User: How does a small helical protein grip a surface where nonpolar patches lie among lysines, arginines and histidines? The target is a globin from Collembola, and the binder is a 69-residue minibinder.

Target sequence: MSLTAEEKTAVQDTWGVVAKDLKGNSIKVFLHFFTMFPEYQKLFRGFADTPMDQLPENRRFKAHAFTVVSAINGLIDNLDDPEMLCELLVKTGQNHAKRSIKIGDFKNLNDCLMDLFSKIFGEAWTPVAKSGWSKVFSVVLEKVAEGLKLNE

Starting binder: PDPFVLGLPAAQRRELKAALKDAADKLGQWVALNYHPSDEDDDEERERYYFLSGIAFSIIEYASDIPEN

This is the structural model for those sequences.
């Protein structure tokens, strides 16, 4: 992983704002995700047809959103241990290979996060922060793809 | 929140809140790594996913209601 010290710090600091309220921010992430990519909501039986304004009160939606954002939090907690971070990402890919989940689905989530970050971080969304997050997401795609391939 | 928890000194409430947040986070990470909710062919695995992720969410929901001050 080729993050500079400044990029790593910027990623950790911006994510720290999100991590102060993982519960609430996970809901915002997934509302944004379904806004950008409405077709994904249909994959979830517990809330496939739930109107967007009712999703924040749906327990399965909230549980799913929190679970995914916790996984992201775990990845950022390992930025100082690139070997562990890469192992987690490869395993994530391996575990998703048996499902209908494709590498493009991970890319779409990464794009959603980048777009959301650009809208919520204001002055903290610096060129260094953008560069750092872009590099993190590139590693995510590379290593998840590696894991998906291992189960071909 | 539980009246016993509300009666704790603020420093102890902050310690408990932090411990619960960490537990919820770790469980959510584990569930995300090991289960998936959209498996159309396995209703039992989907129900386990939501059961465990629901526990993680219940913990963070409880922790969020603990006042820090």

Advisor: It has to cover those patches while finding partners or water for nearby charges. The binder's second and third helices lie across the target's F66 and T67, the loop between them reaches toward H96, and acidic side chains meet the target's R45, R59, R60 and R99. All structures and outcomes here are computed predictions, not assay measurements. Each candidate is compared with the baseline, the best design so far.

User: What happens with A24->L in the second helix and S58->D in the third?

Advisor: The candidate comes out far behind in the prediction, with no reliable placement on the target. In the baseline, A24 rests against the target's F66 and S58 hydrogen-bonds to its R59. Leucine may crowd the ring, but the two changes cannot be judged separately.

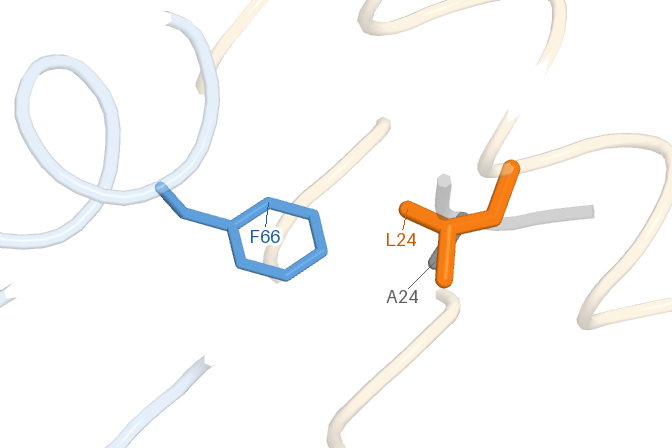
A24->L beside the target's F66, with the old side chain gray, the new one orange and target residues blue. In every panel, a dashed line is a polar contact in that particular model; the description keeps to bonds found in a majority of the models.

User: And L33->R, in the second helix?

Advisor: It comes out behind. The backbone hydrogen bond to the target's N95 survives, but leucine's contact with its K91 goes. A plausible reading is that leucine suits the hydrocarbon stem of that lysine, whereas arginine brings another positive charge.

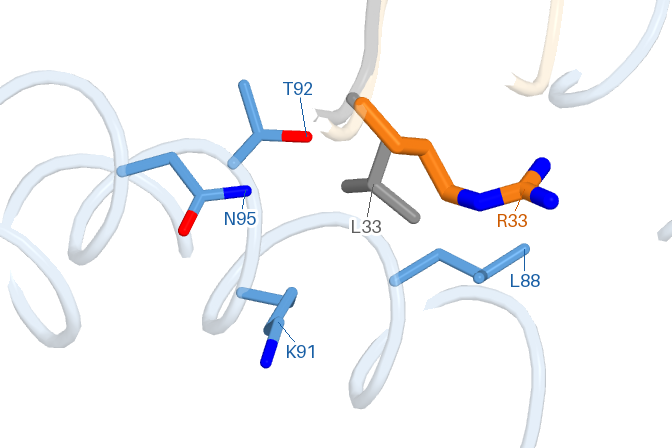
L33->R with the target's L88, K91, T92 and N95.

User: What about V31->P in the second helix with S53->E in the third?

Advisor: The prediction puts this pair far behind and cannot settle on a bound arrangement. V31 normally lies against the target's T67, and S53 against its A63. Proline can disrupt a helix and glutamate may be too large and charged for that spot, so either could be responsible.

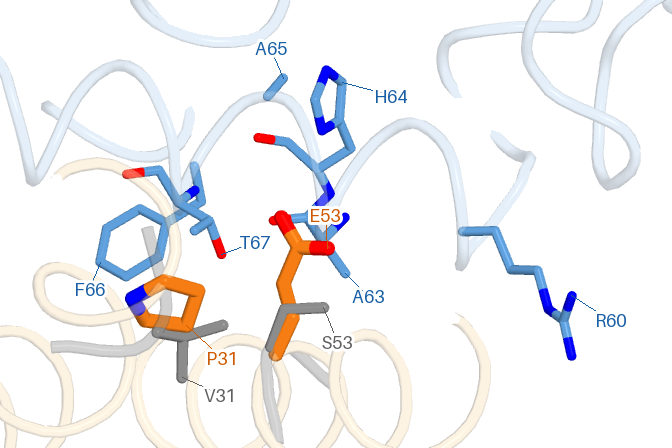
V31->P and S53->E, laid onto the baseline pose, near the target's A63, H64, F66 and T67.

User: How does Y49->M fare in the third helix?

Advisor: This one falls behind. Tyrosine hydrogen-bonds to the target's H64 and leans on both H64 and T67, while methionine keeps no lasting contact. New polar contacts elsewhere do not compensate, which suggests that the ring and its hydroxyl fit this spot well.

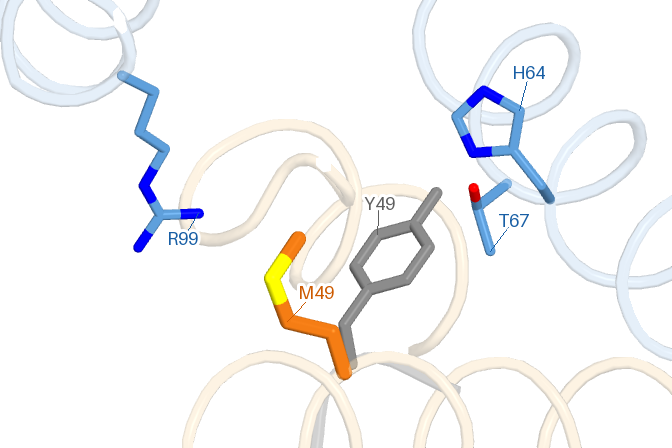
Y49->M with the target's H64, T67 and R99.

User: Suppose Q29->N in the second helix comes with E45->A in the third?

Advisor: Together they come out behind. Glutamine lies along the target's S70 and G74, whereas the shorter asparagine only grazes S70 and A71. Alanine gives up the salt bridge to the target's R99, and the binder's L33 slips off K91. Any of these losses may contribute.

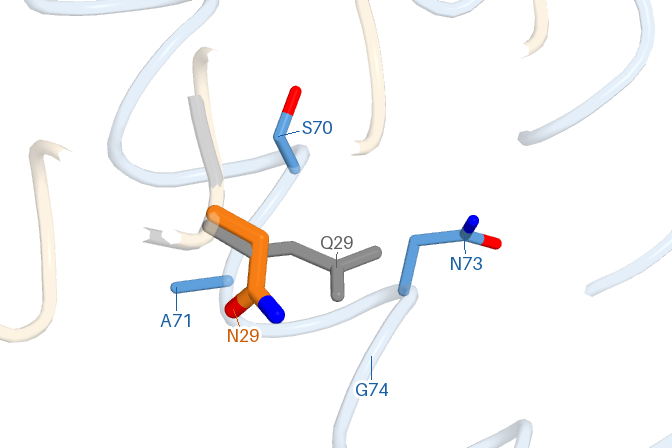
Q29->N with the target's S70, A71, N73 and G74.

User: And Q29->K with E47->D, in the third helix?

Advisor: That candidate lands far behind, and the contacts do not explain why. Lysine keeps glutamine's contacts and adds a salt bridge to the target's D77, while aspartate preserves the bridge to its R60. Extra ion pairs in a model do not guarantee better predicted binding.

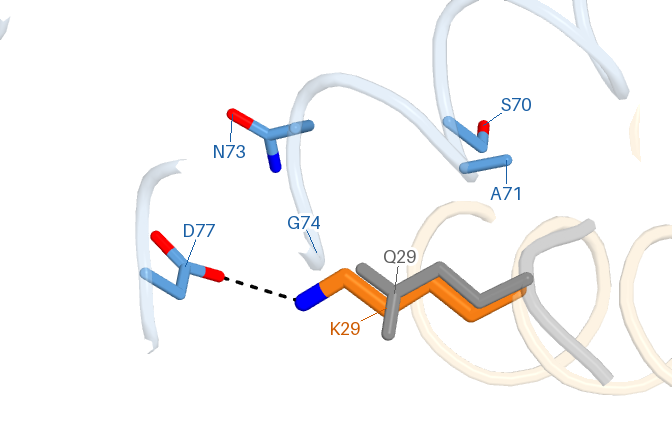
Q29->K with the target's S70, G74 and D77.

User: What do Y49->W and S64->D do, both in the third helix?

Advisor: They come out far behind in the prediction. Tryptophan loses tyrosine's hold on the target's H64 and T67 and merely brushes R99. Aspartate turns a faint contact with the target's K23 into a salt bridge. Given the methionine result, losing tyrosine is the likelier cause, though it is not isolated here.

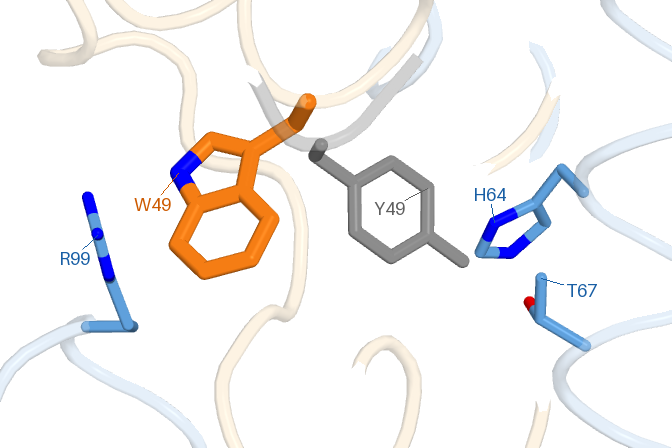
Y49->W with the target's H64, T67 and R99.

User: How about R46->Q, in the same helix?

Advisor: It comes out about level. The binder's arginine sits near the target's R45 and R60, and glutamine removes that like-charge pairing while still touching R45. Other contacts are both gained and lost. The repulsion may be mild, or its relief offset, and the baseline keeps R46.

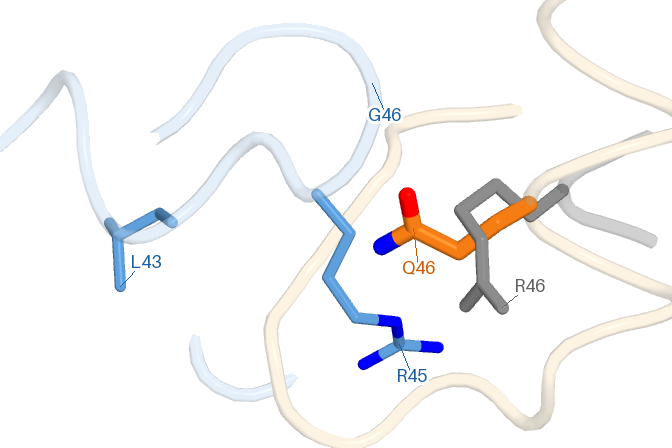
R46->Q with the target's L43, R45 and G46.

User: What comes of L33->K with S53->W?

Advisor: The pair ends up far behind, without a trustworthy docked structure. Lysine puts a positive charge where leucine meets the target's K91, and tryptophan puts a large ring where little serine faces its A63. Repulsion and crowding are both plausible.

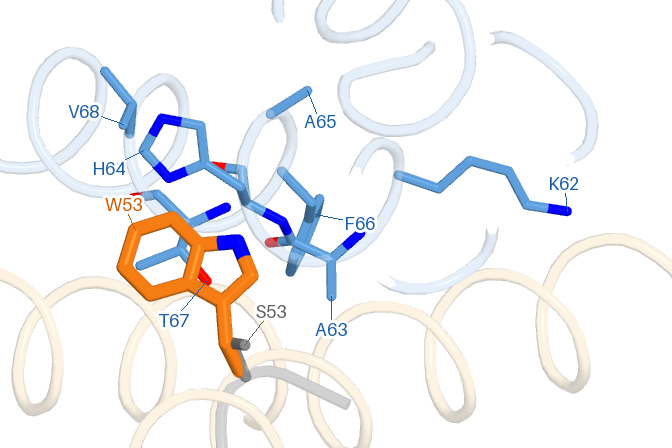
S53->W, laid onto the baseline pose, near the target's K62, A63, F66 and T67.

User: And E45->V with Y50->Q, both in the third helix?

Advisor: The prediction places them behind. Valine cannot form the salt bridge to the target's R99. Glutamine still touches the target's R60 but loses tyrosine's contact with its F47, and the binder's E47 no longer pairs with R60. The cost cannot be assigned to one change.

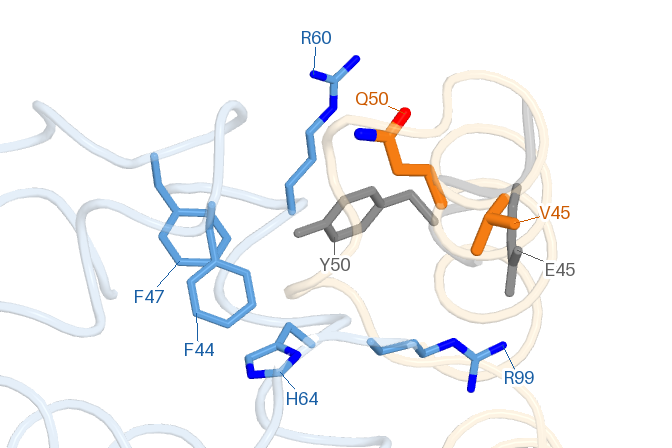
E45->V and Y50->Q with the target's F47, R60 and R99.

User: What about L33->D with D39->A in the connecting loop?

Advisor: This candidate comes out far behind, and its position on the target is uncertain. D39 only skims the target's R99 in the baseline, so suspicion falls more on losing leucine beside K91. Charges of both signs at binder position 33 now appear in candidates that trail, although only arginine stands alone.

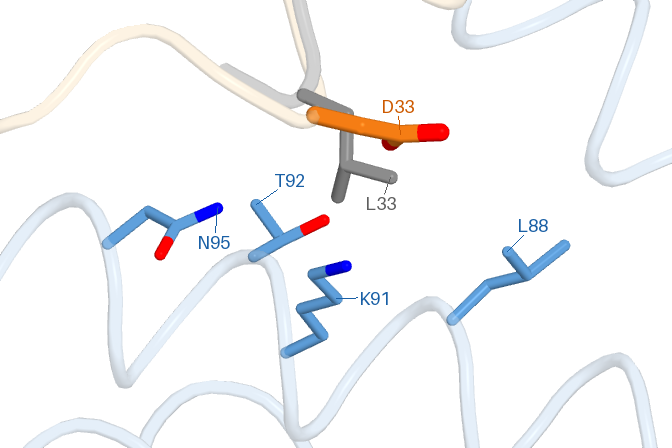
L33->D, laid onto the baseline pose, with the target's L88, K91, T92 and N95.

User: How do E40->D in the loop and F57->E in the third helix fare?

Advisor: They come out roughly even with the baseline, which stays. Phenylalanine spreads across the target's K23, R59, K62, A63 and F66, while glutamate retains only K62 and A63. However, D40 turns a glancing contact with the target's R45 into a salt bridge, and the binder's E61 switches from R59 to K62. Charge pairing may offset the lost ring.

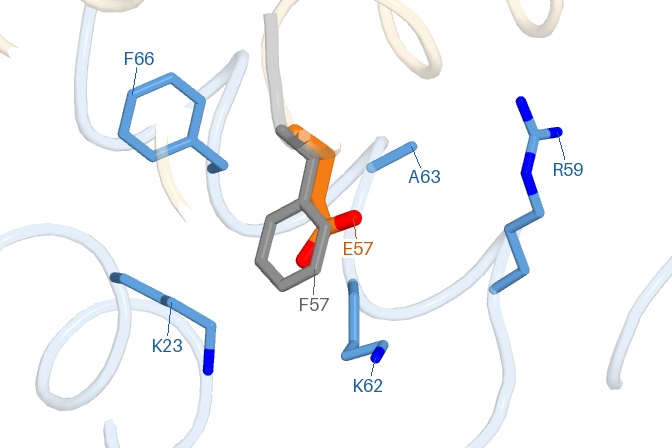
F57->E with the target's K23, R59, K62, A63 and F66.

User: What does D25->T do in the second helix?

Advisor: It comes out ahead in the prediction and becomes the baseline. Aspartate hydrogen-bonds to the target's S70 and N73 but sits near its negative D77. Threonine gives up those bonds and settles against F66, while the binder's Q29 shifts to A71. Removing a repulsive charge and adding nonpolar contact probably outweighs the lost bonds.

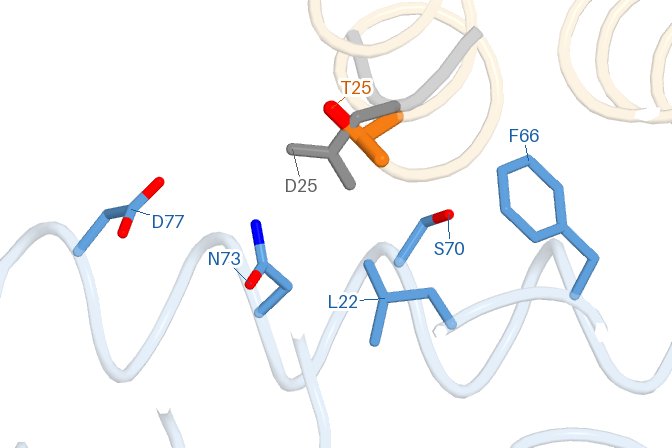
D25->T with the target's F66, S70, N73 and D77.

User: With T25 in place, what about Y35->L at the end of the second helix and S38->F in the loop?

Advisor: The pair moves ahead, and both changes join the baseline. Neither new side chain makes much contact. Leucine drops tyrosine's light touch on the target's H96 and R99, and phenylalanine trades serine's contact with L43 for a graze of R99. Elsewhere, the binder's L33 and H36 lose contacts, but its N34 hydrogen-bonds to K91, P37 meets N95, and K21 bonds to the backbone of A19. The benefit may come from reseating the loop and helix, with neither change isolated.

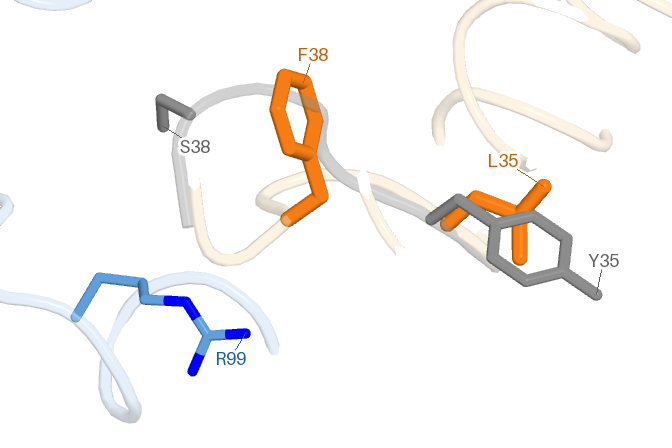
Y35->L and S38->F near the target's R99, with the old binder laid onto the new pose.

User: And Y50->M on that baseline?

Advisor: The prediction has it about level, so Y50 stays. Tyrosine now lies against just the target's R60, and methionine does the same, suggesting that this contact needs no aromatic ring. In the binder's loop, H36 and F38 gain contacts while P37 loses some.

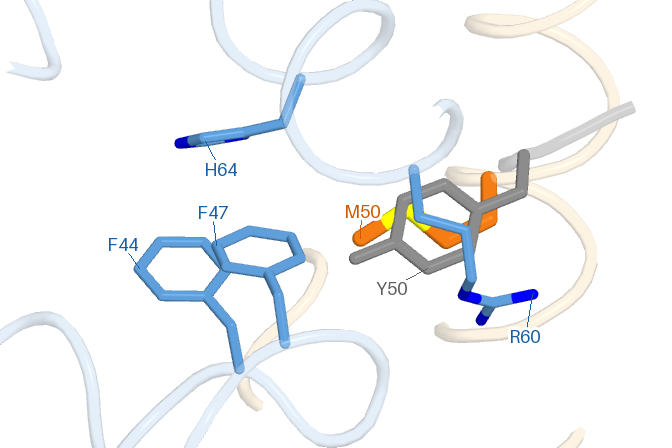
Y50->M with the target's F44, F47, R60 and H64.

User: What about T25->I with E45->G?

Advisor: These also come out about even and are not carried forward. Isoleucine touches the target's L22, S70 and N73 in place of F66 and, like threonine, brings no charge near D77. Glycine loses the bridge to the target's R99, so either that bridge is dispensable here or gains elsewhere mask its loss.

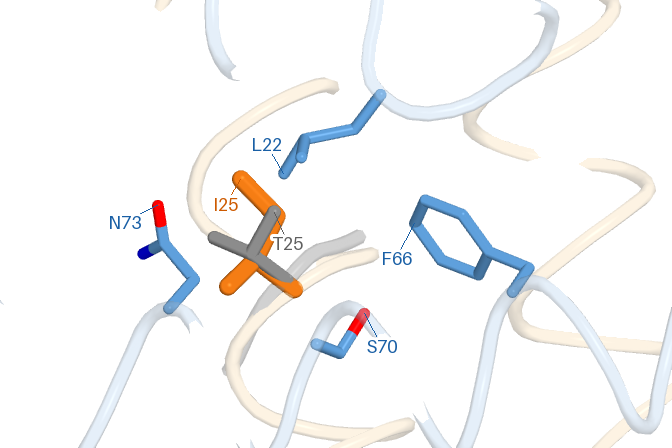
T25->I with the target's L22, F66, S70 and N73.

User: Which design is best overall, and what does this target want from a binder?

Advisor: The best carries D25->T, Y35->L and S38->F. It comes out ahead of the start, with a confidently predicted interface.

Final binder: PDPFVLGLPAAQRRELKAALKDAATKLGQWVALNLHPFDEDDDEERERYYFLSGIAFSIIEYASDIPEN

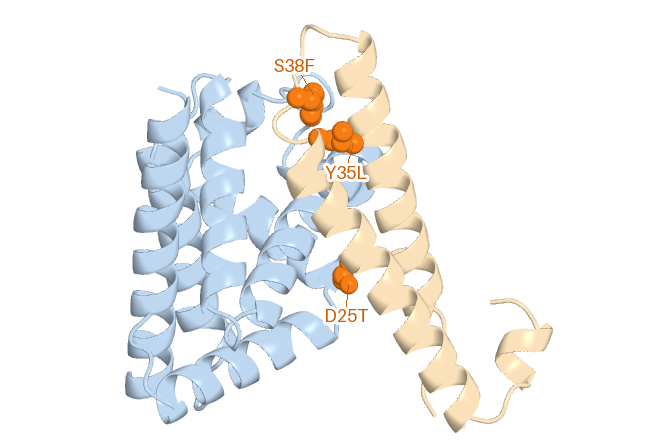
The final complex, with the target pale blue, the binder pale orange and side chains that differ from the start as orange spheres.

The predictions favor a largely uncharged central face. The binder's A24, T25, A56, F57 and I60 gather around the target's F66, V31 and A32 cover its T67, and S53 faces its A63. The clearest single-change lessons are an uncharged residue such as threonine at binder position 25, tyrosine at 49 to engage the target's H64 and T67, and leucine at 33, which finally rests against its L88. They also favor L35 and F38 as a pair, with the neighboring P37 against the target's N95, H96, R99 and I101.

At the rim, the binder's D41, E45 and E47 pair with the target's R45, R99 and R60 respectively, though none is shown to be essential. Binder positions 46 and 50 accept glutamine and methionine respectively, and even 57 accepts glutamate alongside D40.

The predictions argue against an acid at binder position 25, a charge at 33 and replacing Y49. More tentatively, since the evidence comes from paired changes, they favor keeping Q29, keeping positions 24 and 53 small, and avoiding proline at 31.